Nanobody variants against a bacterial Cu-Zn superoxide dismutase

A tyrosine flanked by serine, threonine and acidic residues marks this site on the Cu-Zn superoxide dismutase from Gammaproteobacteria, in a loop that continues into a run of glycines. All structures and binding outcomes here are computed predictions, and none has been tested experimentally.

Target sequence: MKMRIYLGLLTLLAGQLLRAEVLTVDLHNIDDRGVGTGLGSLTFSERSGGLLIQHELGRLPPGAHGFHLHENPSCDPGEKDGAVQPGWSAGNHYDPAKSDRHEGPQGTGHLGDLPILNVDEAGRAIGAVTAPRLKMSDLKGRAVIIHAGSDTYSDEPEKGGGGGARIACGVIQ

Starting nanobody: EVQLVESGGGLVQAGESLRLSCAASGSLSSFNAFGWYRQPPGKQREGVAAINNGDITYYAESVKGRFAISKANAKNTVYLQMNSLRPEDTAVYYCKVVGGSSAYWGQGTQVTVSS

Modelled complex:
Amino acid sequence: MKMRIYLGLLTLLAGQLLRAEVLTVDLHNIDDRGVGTGLGSLTFSERSGGLLIQHELGRLPPGAHGFHLHENPSCDPGEKDGAVQPGWSAGNHYDPAKSDRHEGPQGTGHLGDLPILNVDEAGRAIGAVTAPRLKMSDLKGRAVIIHAGSDTYSDEPEKGGGGGARIACGVIQ
Amino acid sequence: EVQLVESGGGLVQAGESLRLSCAASGSLSSFNAFGWYRQPPGKQREGVAAINNGDITYYAESVKGRFAISKANAKNTVYLQMNSLRPEDTAVYYCKVVGGSSAYWGQGTQVTVSS
Repeated sequence: MKMRIYLGLLTLLAGQLLRAEVLTVDLHNIDDRGVGTGLGSLTFSERSGGLLIQHELGRLPPGAHGFHLHENPSCDPGEKDGAVQPGWSAGNHYDPAKSDRHEGPQGTGHLGDLPILNVDEAGRAIGAVTAPRLKMSDLKGRAVIIHAGSDTYSDEPEKGGGGGARIACGVIQ
Repeated sequence: EVQLVESGGGLVQAGESLRLSCAASGSLSSFNAFGWYRQPPGKQREGVAAINNGDITYYAESVKGRFAISKANAKNTVYLQMNSLRPEDTAVYYCKVVGGSSAYWGQGTQVTVSS
């Protein structure tokens, strides 16, 4: 009786190496008719201090802009109070904890509230911000939106930090 | 890293005016929005006025037409002009600035409006 070790162990070479994932999202102008021209891209990567969001965008109004992850993967307009609103189909700021508060990127409110996006006098936003509470796993199935106005990181005196109209959007797939 | 120093509070009679100032110190490169908040006695802090770096202003309904927020960029100072003060305006008033990923608060200045 011969001892035969059947070496039937199928070695699947699974890519078990943890590599830094990078996600790139293209942004577009939006208006009441829908998605318009491209503005450039965002690149997301995880860091020890949160999610790094590198941006290379152009053709935006100069100044500071509210910058948020929204709950739905749509940049389409929707109806609010009988009027068409750009990007309304994206829904509210991403808020999985259902906090119902707009408190900025380091608060206890919406998880989708990101650091203000700054646009230079040439209409370009080239740089990076870090979202300390956001993870790569939060991104899929959402939209990222740039607002016309800035952000006070508060619901008071103006709800949503005063950002107002949605002027740029990218779907995160 | 940013310190905010409020001044201009005090005791006034109803109908009088006060001007609050908020001077920021430390690094000045990051401010994008500015606001005044107040905490009435025994109540939660509430928003009063805000101004962004594009000079768009926002006001609580209770202060519209009476209060005016402004800023002097060269002095890195935010102001709150408070006219026609009422006893209900009695509170500790706080300055807030936001920049980058952070918000910064002052220590507050007391405003007391007697009837």

Residues are numbered sequentially along each chain, without an antibody numbering scheme. Every swap is made in the nanobody, and each variant is built on and compared with the best design so far.

Ala33→Arg is predicted to impair binding severely. In CDR1, alanine packs against target Thr152, whereas the arginine variant has no reliable pose. A long, charged side chain probably cannot fit where a methyl group sits.

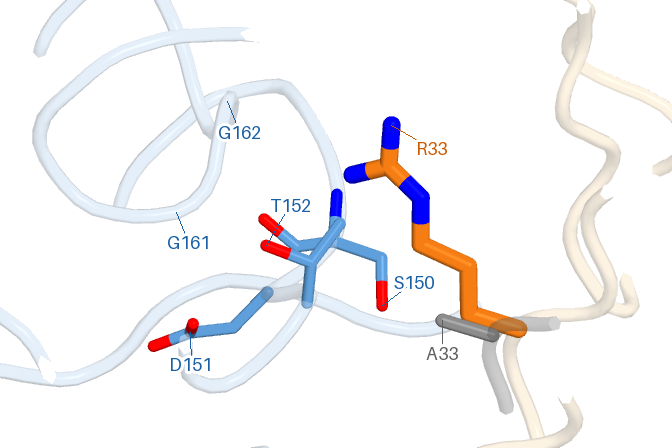
Ala33→Arg near target Ser150, Asp151, Thr152, Gly161 and Gly162, with the old side chain gray, the new one orange and target residues blue. Each close-up shows one of several predicted models, with close polar atoms joined by dashes; the text goes by what most predictions agree on, which may be fewer bonds.

Tyr58→Arg is predicted to diminish binding sharply. This CDR2 tyrosine lies against target Glu158 and Gly162 and hydrogen-bonds to the Gly162 backbone. Arginine could in principle pair with the glutamate, but no dependable complex emerges, suggesting that charge is a poor substitute for the ring and its hydroxyl.

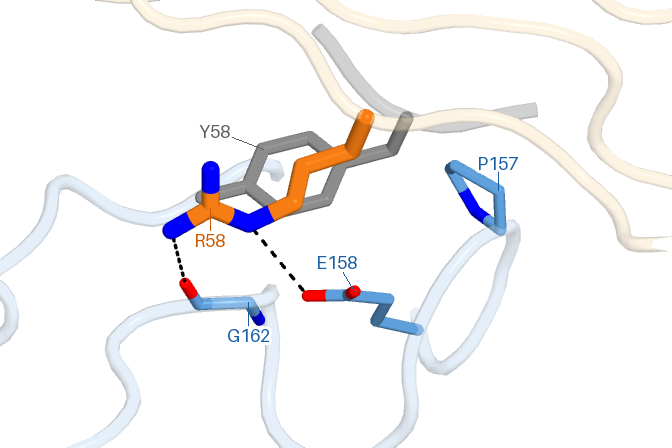
Tyr58→Arg near target Pro157, Glu158 and Gly162.

Asn32→Met leaves predicted binding about the same. Both CDR1 residues touch target Ala64 and Ile116 and hydrogen-bond through their backbone to Ser150, but methionine trades a hydrogen bond to target Asn118 for packing. Elsewhere, nanobody Asn53 gains packing and a hydrogen bond with target Ala64, while nanobody Tyr37 stops packing against target Ser154. The changes may cancel, and Asn32 stays.

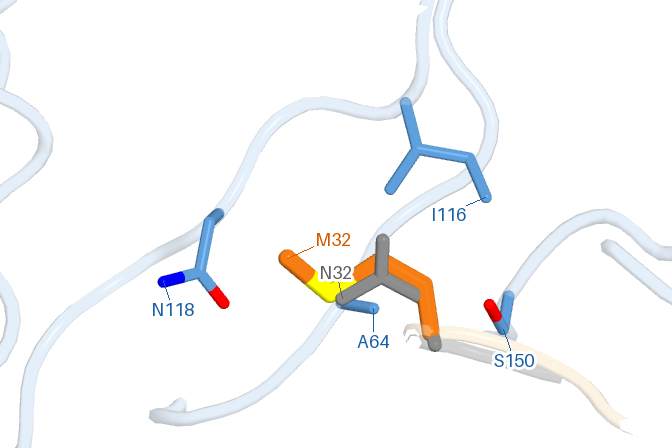
Asn32→Met near target Ala64, Ile116, Asn118 and Ser150.

With Ser102→Gly, the nanobody is predicted to bind more weakly. This CDR3 serine only brushes target Gln106 and Tyr153, and the glycine variant cannot be placed with confidence. Such light contacts do not explain the loss, though glycine may loosen the loop.

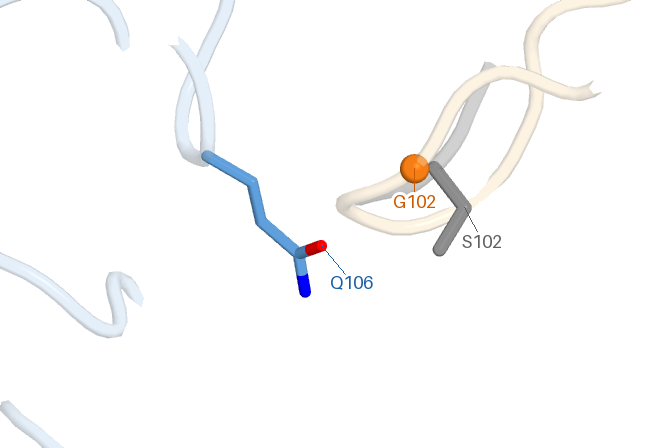
Ser102→Gly near target Gln106.

Asn32→Phe is predicted to improve binding. Phenylalanine gives up the hydrogen bond to target Asn118, packs against Ala64, Ile116 and Asn118, and keeps the backbone bond to Ser150. Methionine reaches the same residues without benefit, so the ring may fit this partly nonpolar patch better, although the contacts alone do not distinguish them. Phe32 is carried forward.

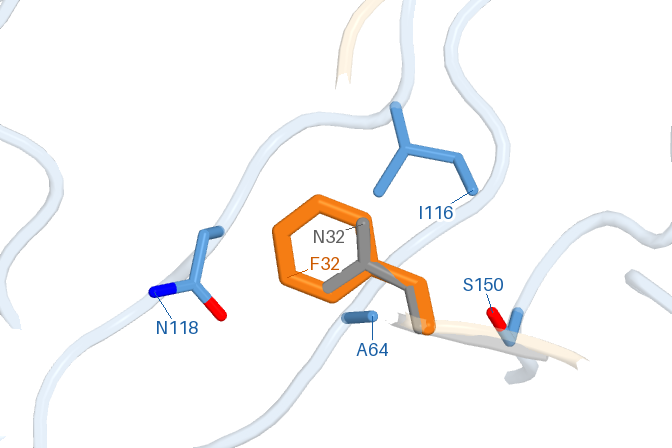
Asn32→Phe near target Ala64, Ile116, Asn118 and Ser150.

Tyr58→Arg, now alongside Phe32, is predicted to impair binding greatly. Tyrosine's contacts with target Glu158 and Gly162 again give way to an uncertain pose, so the change in CDR1 does not compensate.

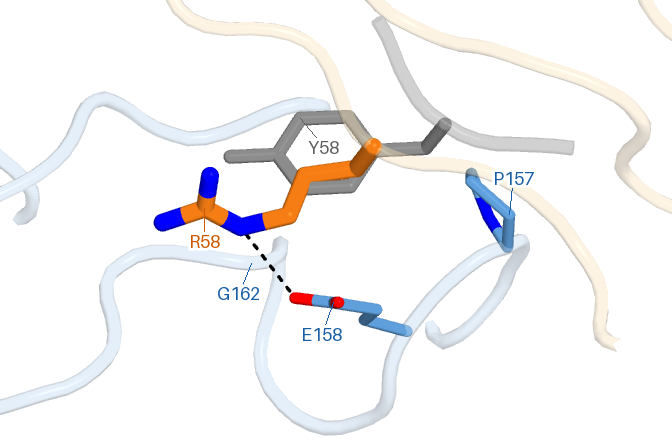
Tyr58→Arg in the Phe32 design, near target Pro157, Glu158 and Gly162.

Ser101→Gly is predicted to diminish binding steeply. In the best design so far, this CDR3 serine grazes target Pro105, Gln106, Pro115, Thr130 and Tyr153, while the glycine variant has no convincing pose. Removing the side chain next to nanobody Gly99 and Gly100 may leave the loop too flexible and this part of the site unfilled.

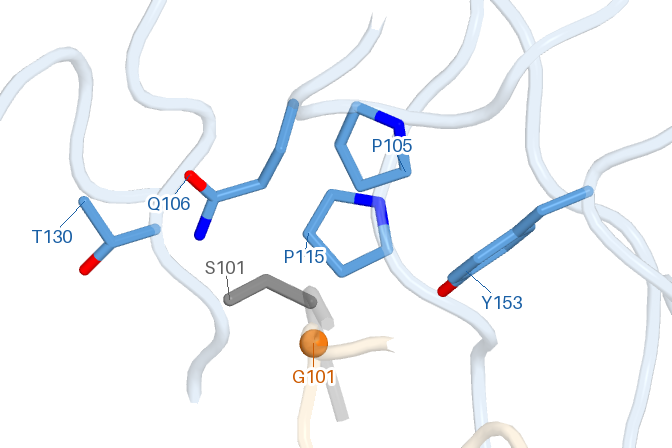
Ser101→Gly laid onto the earlier design's pose, near target Pro105, Gln106, Pro115, Thr130 and Tyr153.

Ser101→Asn is predicted to boost binding. Where serine makes only glancing contact, asparagine packs against target Pro105, Gln106 and Pro115 and hydrogen-bonds to the Thr130 backbone. The larger polar side chain appears to span a gap that serine and glycine leave open. Asn101 joins the best design so far.

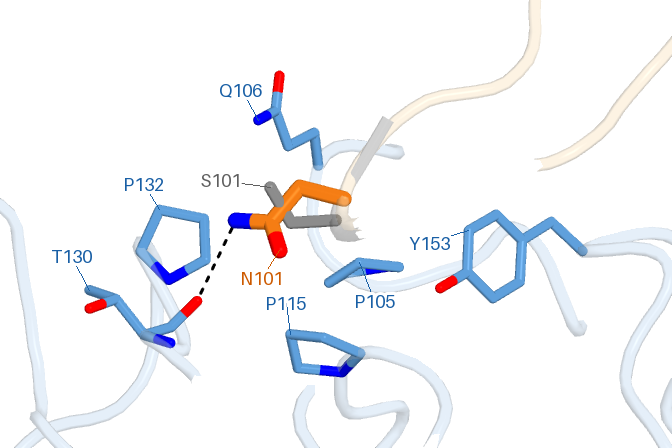
Ser101→Asn near target Pro105, Gln106, Pro115, Thr130, Pro132 and Tyr153.

The Asn53→Leu + Val98→Gly variant is predicted to bind far more weakly. Asn53 in CDR2 lightly touches target Gly63, Ala64 and Ser150, and Val98 in CDR3 packs against target Thr152 and Tyr153. The variant yields no trustworthy pose. Losing valine's nonpolar surface is a plausible cause, but the effects of the swaps cannot be separated.

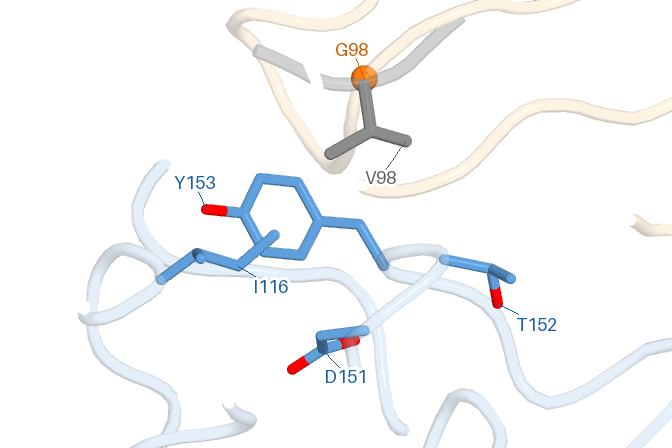
Val98→Gly laid onto the earlier design's pose, near target Ile116, Asp151, Thr152 and Tyr153.

With Gly54→Pro, the nanobody is predicted to bind more tightly. Glycine has no stable target contact, and proline only skims target Ala148. However, nearby nanobody Asn52 gains hydrogen bonds to the backbone of target Ser150, Gly161 and Gly162. Proline restricts backbone rotation and probably holds CDR2 in a shape that suits the target loop. Pro54 is kept.

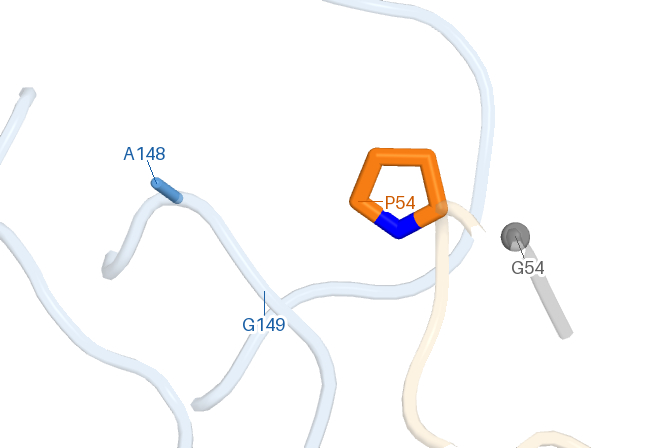
Gly54→Pro near target Ala148 and Gly149.

Tyr58→Met is predicted to impair binding. Methionine still packs against target Glu158 but loses both the packing and the hydrogen bond at Gly162, and a backbone bond between nanobody Asn53 and target Ser150 also disappears. Together with the arginine variants, this suggests that a flat ring bearing a hydroxyl suits the exposed glycine backbone better than a flexible side chain does.

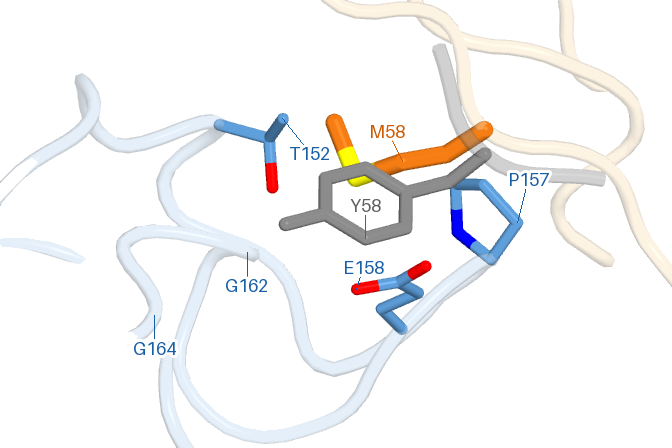
Tyr58→Met near target Thr152, Pro157, Glu158, Gly162 and Gly164.

Pro54→Leu + Tyr59→Arg is predicted to diminish binding greatly. Old and new residues alike make marginal contact, position 54 with target Ala148 and position 59 with target Pro157. The losses lie elsewhere in CDR2, where Asn52 loses its hydrogen bonds to target Ser150 and Gly161, and Asn53 its backbone bond to Ser150. This fits a shaping role for proline, though arginine may contribute.

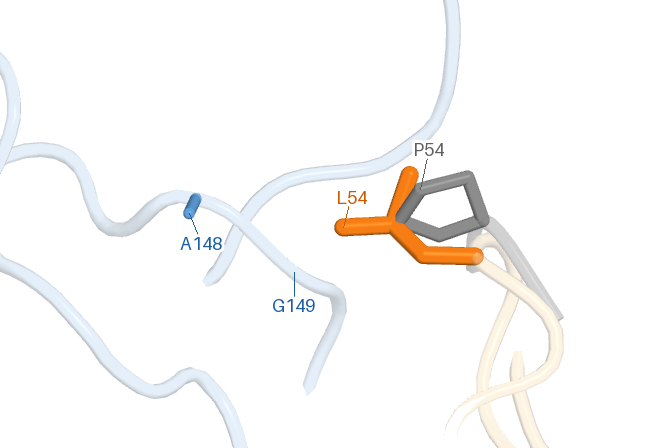
Pro54→Leu near target Ala148 and Gly149.

Tyr59→Glu has little effect on predicted binding. Either side chain just reaches target Pro157, so this position seems peripheral enough to accept a negative charge. Tyr59 is retained.

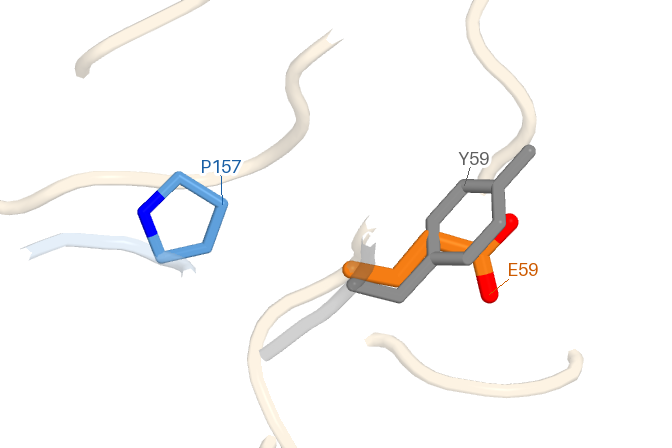
Tyr59→Glu near target Pro157.

Phe32→Tyr + Asn52→Phe is predicted to improve binding. Tyr32 keeps the contacts with target Ala64, Ile116 and Ser150 and packs against Asn118, which Phe32 no longer does in the preceding best design. Phe52 replaces asparagine's hydrogen bonds with broad packing across target Gly149, Ser150, Asp151, Thr152 and Gly162, while nanobody Asn53 loses its backbone bond to Ser150. A ring lying against these small residues may outweigh the lost bonds, but neither swap is tested alone. Both are carried forward.

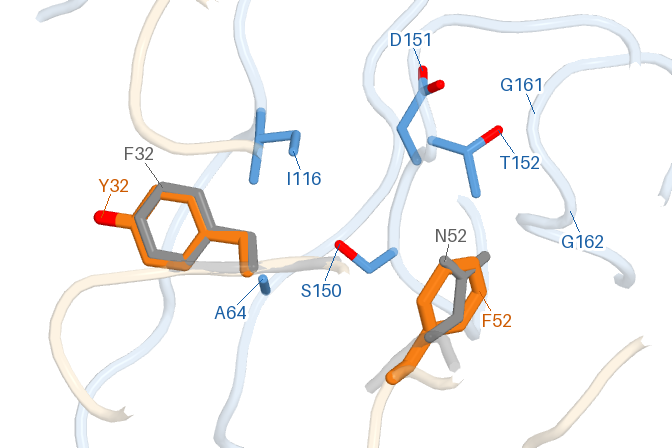
Phe32→Tyr + Asn52→Phe near target Ala64, Ile116, Ser150, Asp151, Thr152, Gly161 and Gly162.

Predicted binding is essentially unchanged by Tyr32→Asp. Aspartate loses contact with target Asn118 but keeps the packing against Ala64 and Ile116 and the backbone bond to Ser150. Nanobody Tyr37 regains packing with target Ser154, while nanobody Ala33 loses it with target Thr152. A ring at position 32 therefore seems dispensable in this setting, although Tyr32 stays.

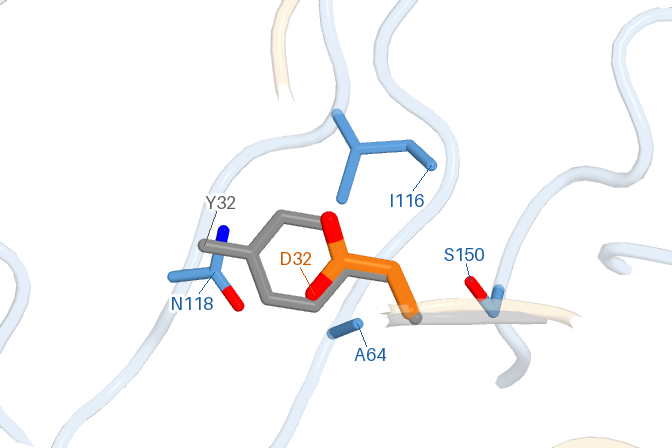
Tyr32→Asp near target Ala64, Ile116, Asn118 and Ser150.

The best design overall carries Asn32→Tyr + Asn52→Phe + Gly54→Pro + Ser101→Asn. It is predicted to bind far more tightly than the starting nanobody, and its interface is modelled with confidence.

Final nanobody: EVQLVESGGGLVQAGESLRLSCAASGSLSSFYAFGWYRQPPGKQREGVAAIFNPDITYYAESVKGRFAISKANAKNTVYLQMNSLRPEDTAVYYCKVVGGNSAYWGQGTQVTVSS

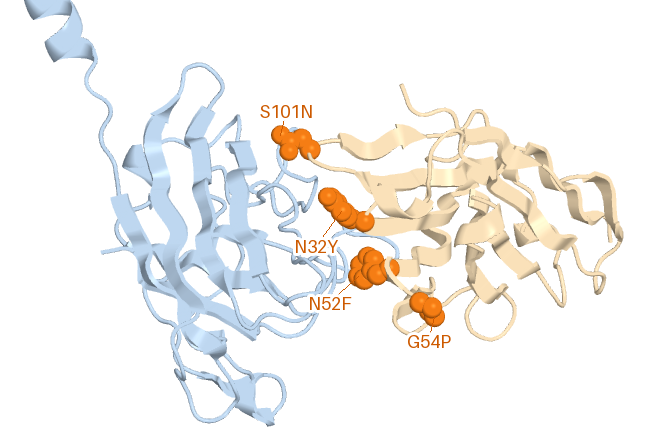
The whole final complex, with the target pale blue, the nanobody pale orange and side chains that differ from the start as orange spheres.

The predictions favor a binder that follows the target loop from Gly149 to Gly162, packing against its small residues and hydrogen-bonding to its backbone. On the nanobody, that means Tyr58 against target Glu158 and Gly162, a rigid Pro54 to shape CDR2, and a small Ala33 against target Thr152. Phe52 and Val98 supply nonpolar packing, though neither is tested in isolation. Nanobody Tyr37, Gly47, Ala50, Lys96 and Gly100 also hold this loop and are never varied.

Beside the loop, the predictions favor a polar Asn101 that reaches the target's Thr130 backbone. Nanobody position 32 accepts varied side chains against target Ala64 and Ile116, with phenylalanine preferred to asparagine, and position 59 tolerates glutamate. They disfavor arginine at nanobody positions 33 and 58 despite the acidic target loop, methionine at 58, and glycine at 101 or 102, as well as the paired swaps that remove Val98 or Pro54.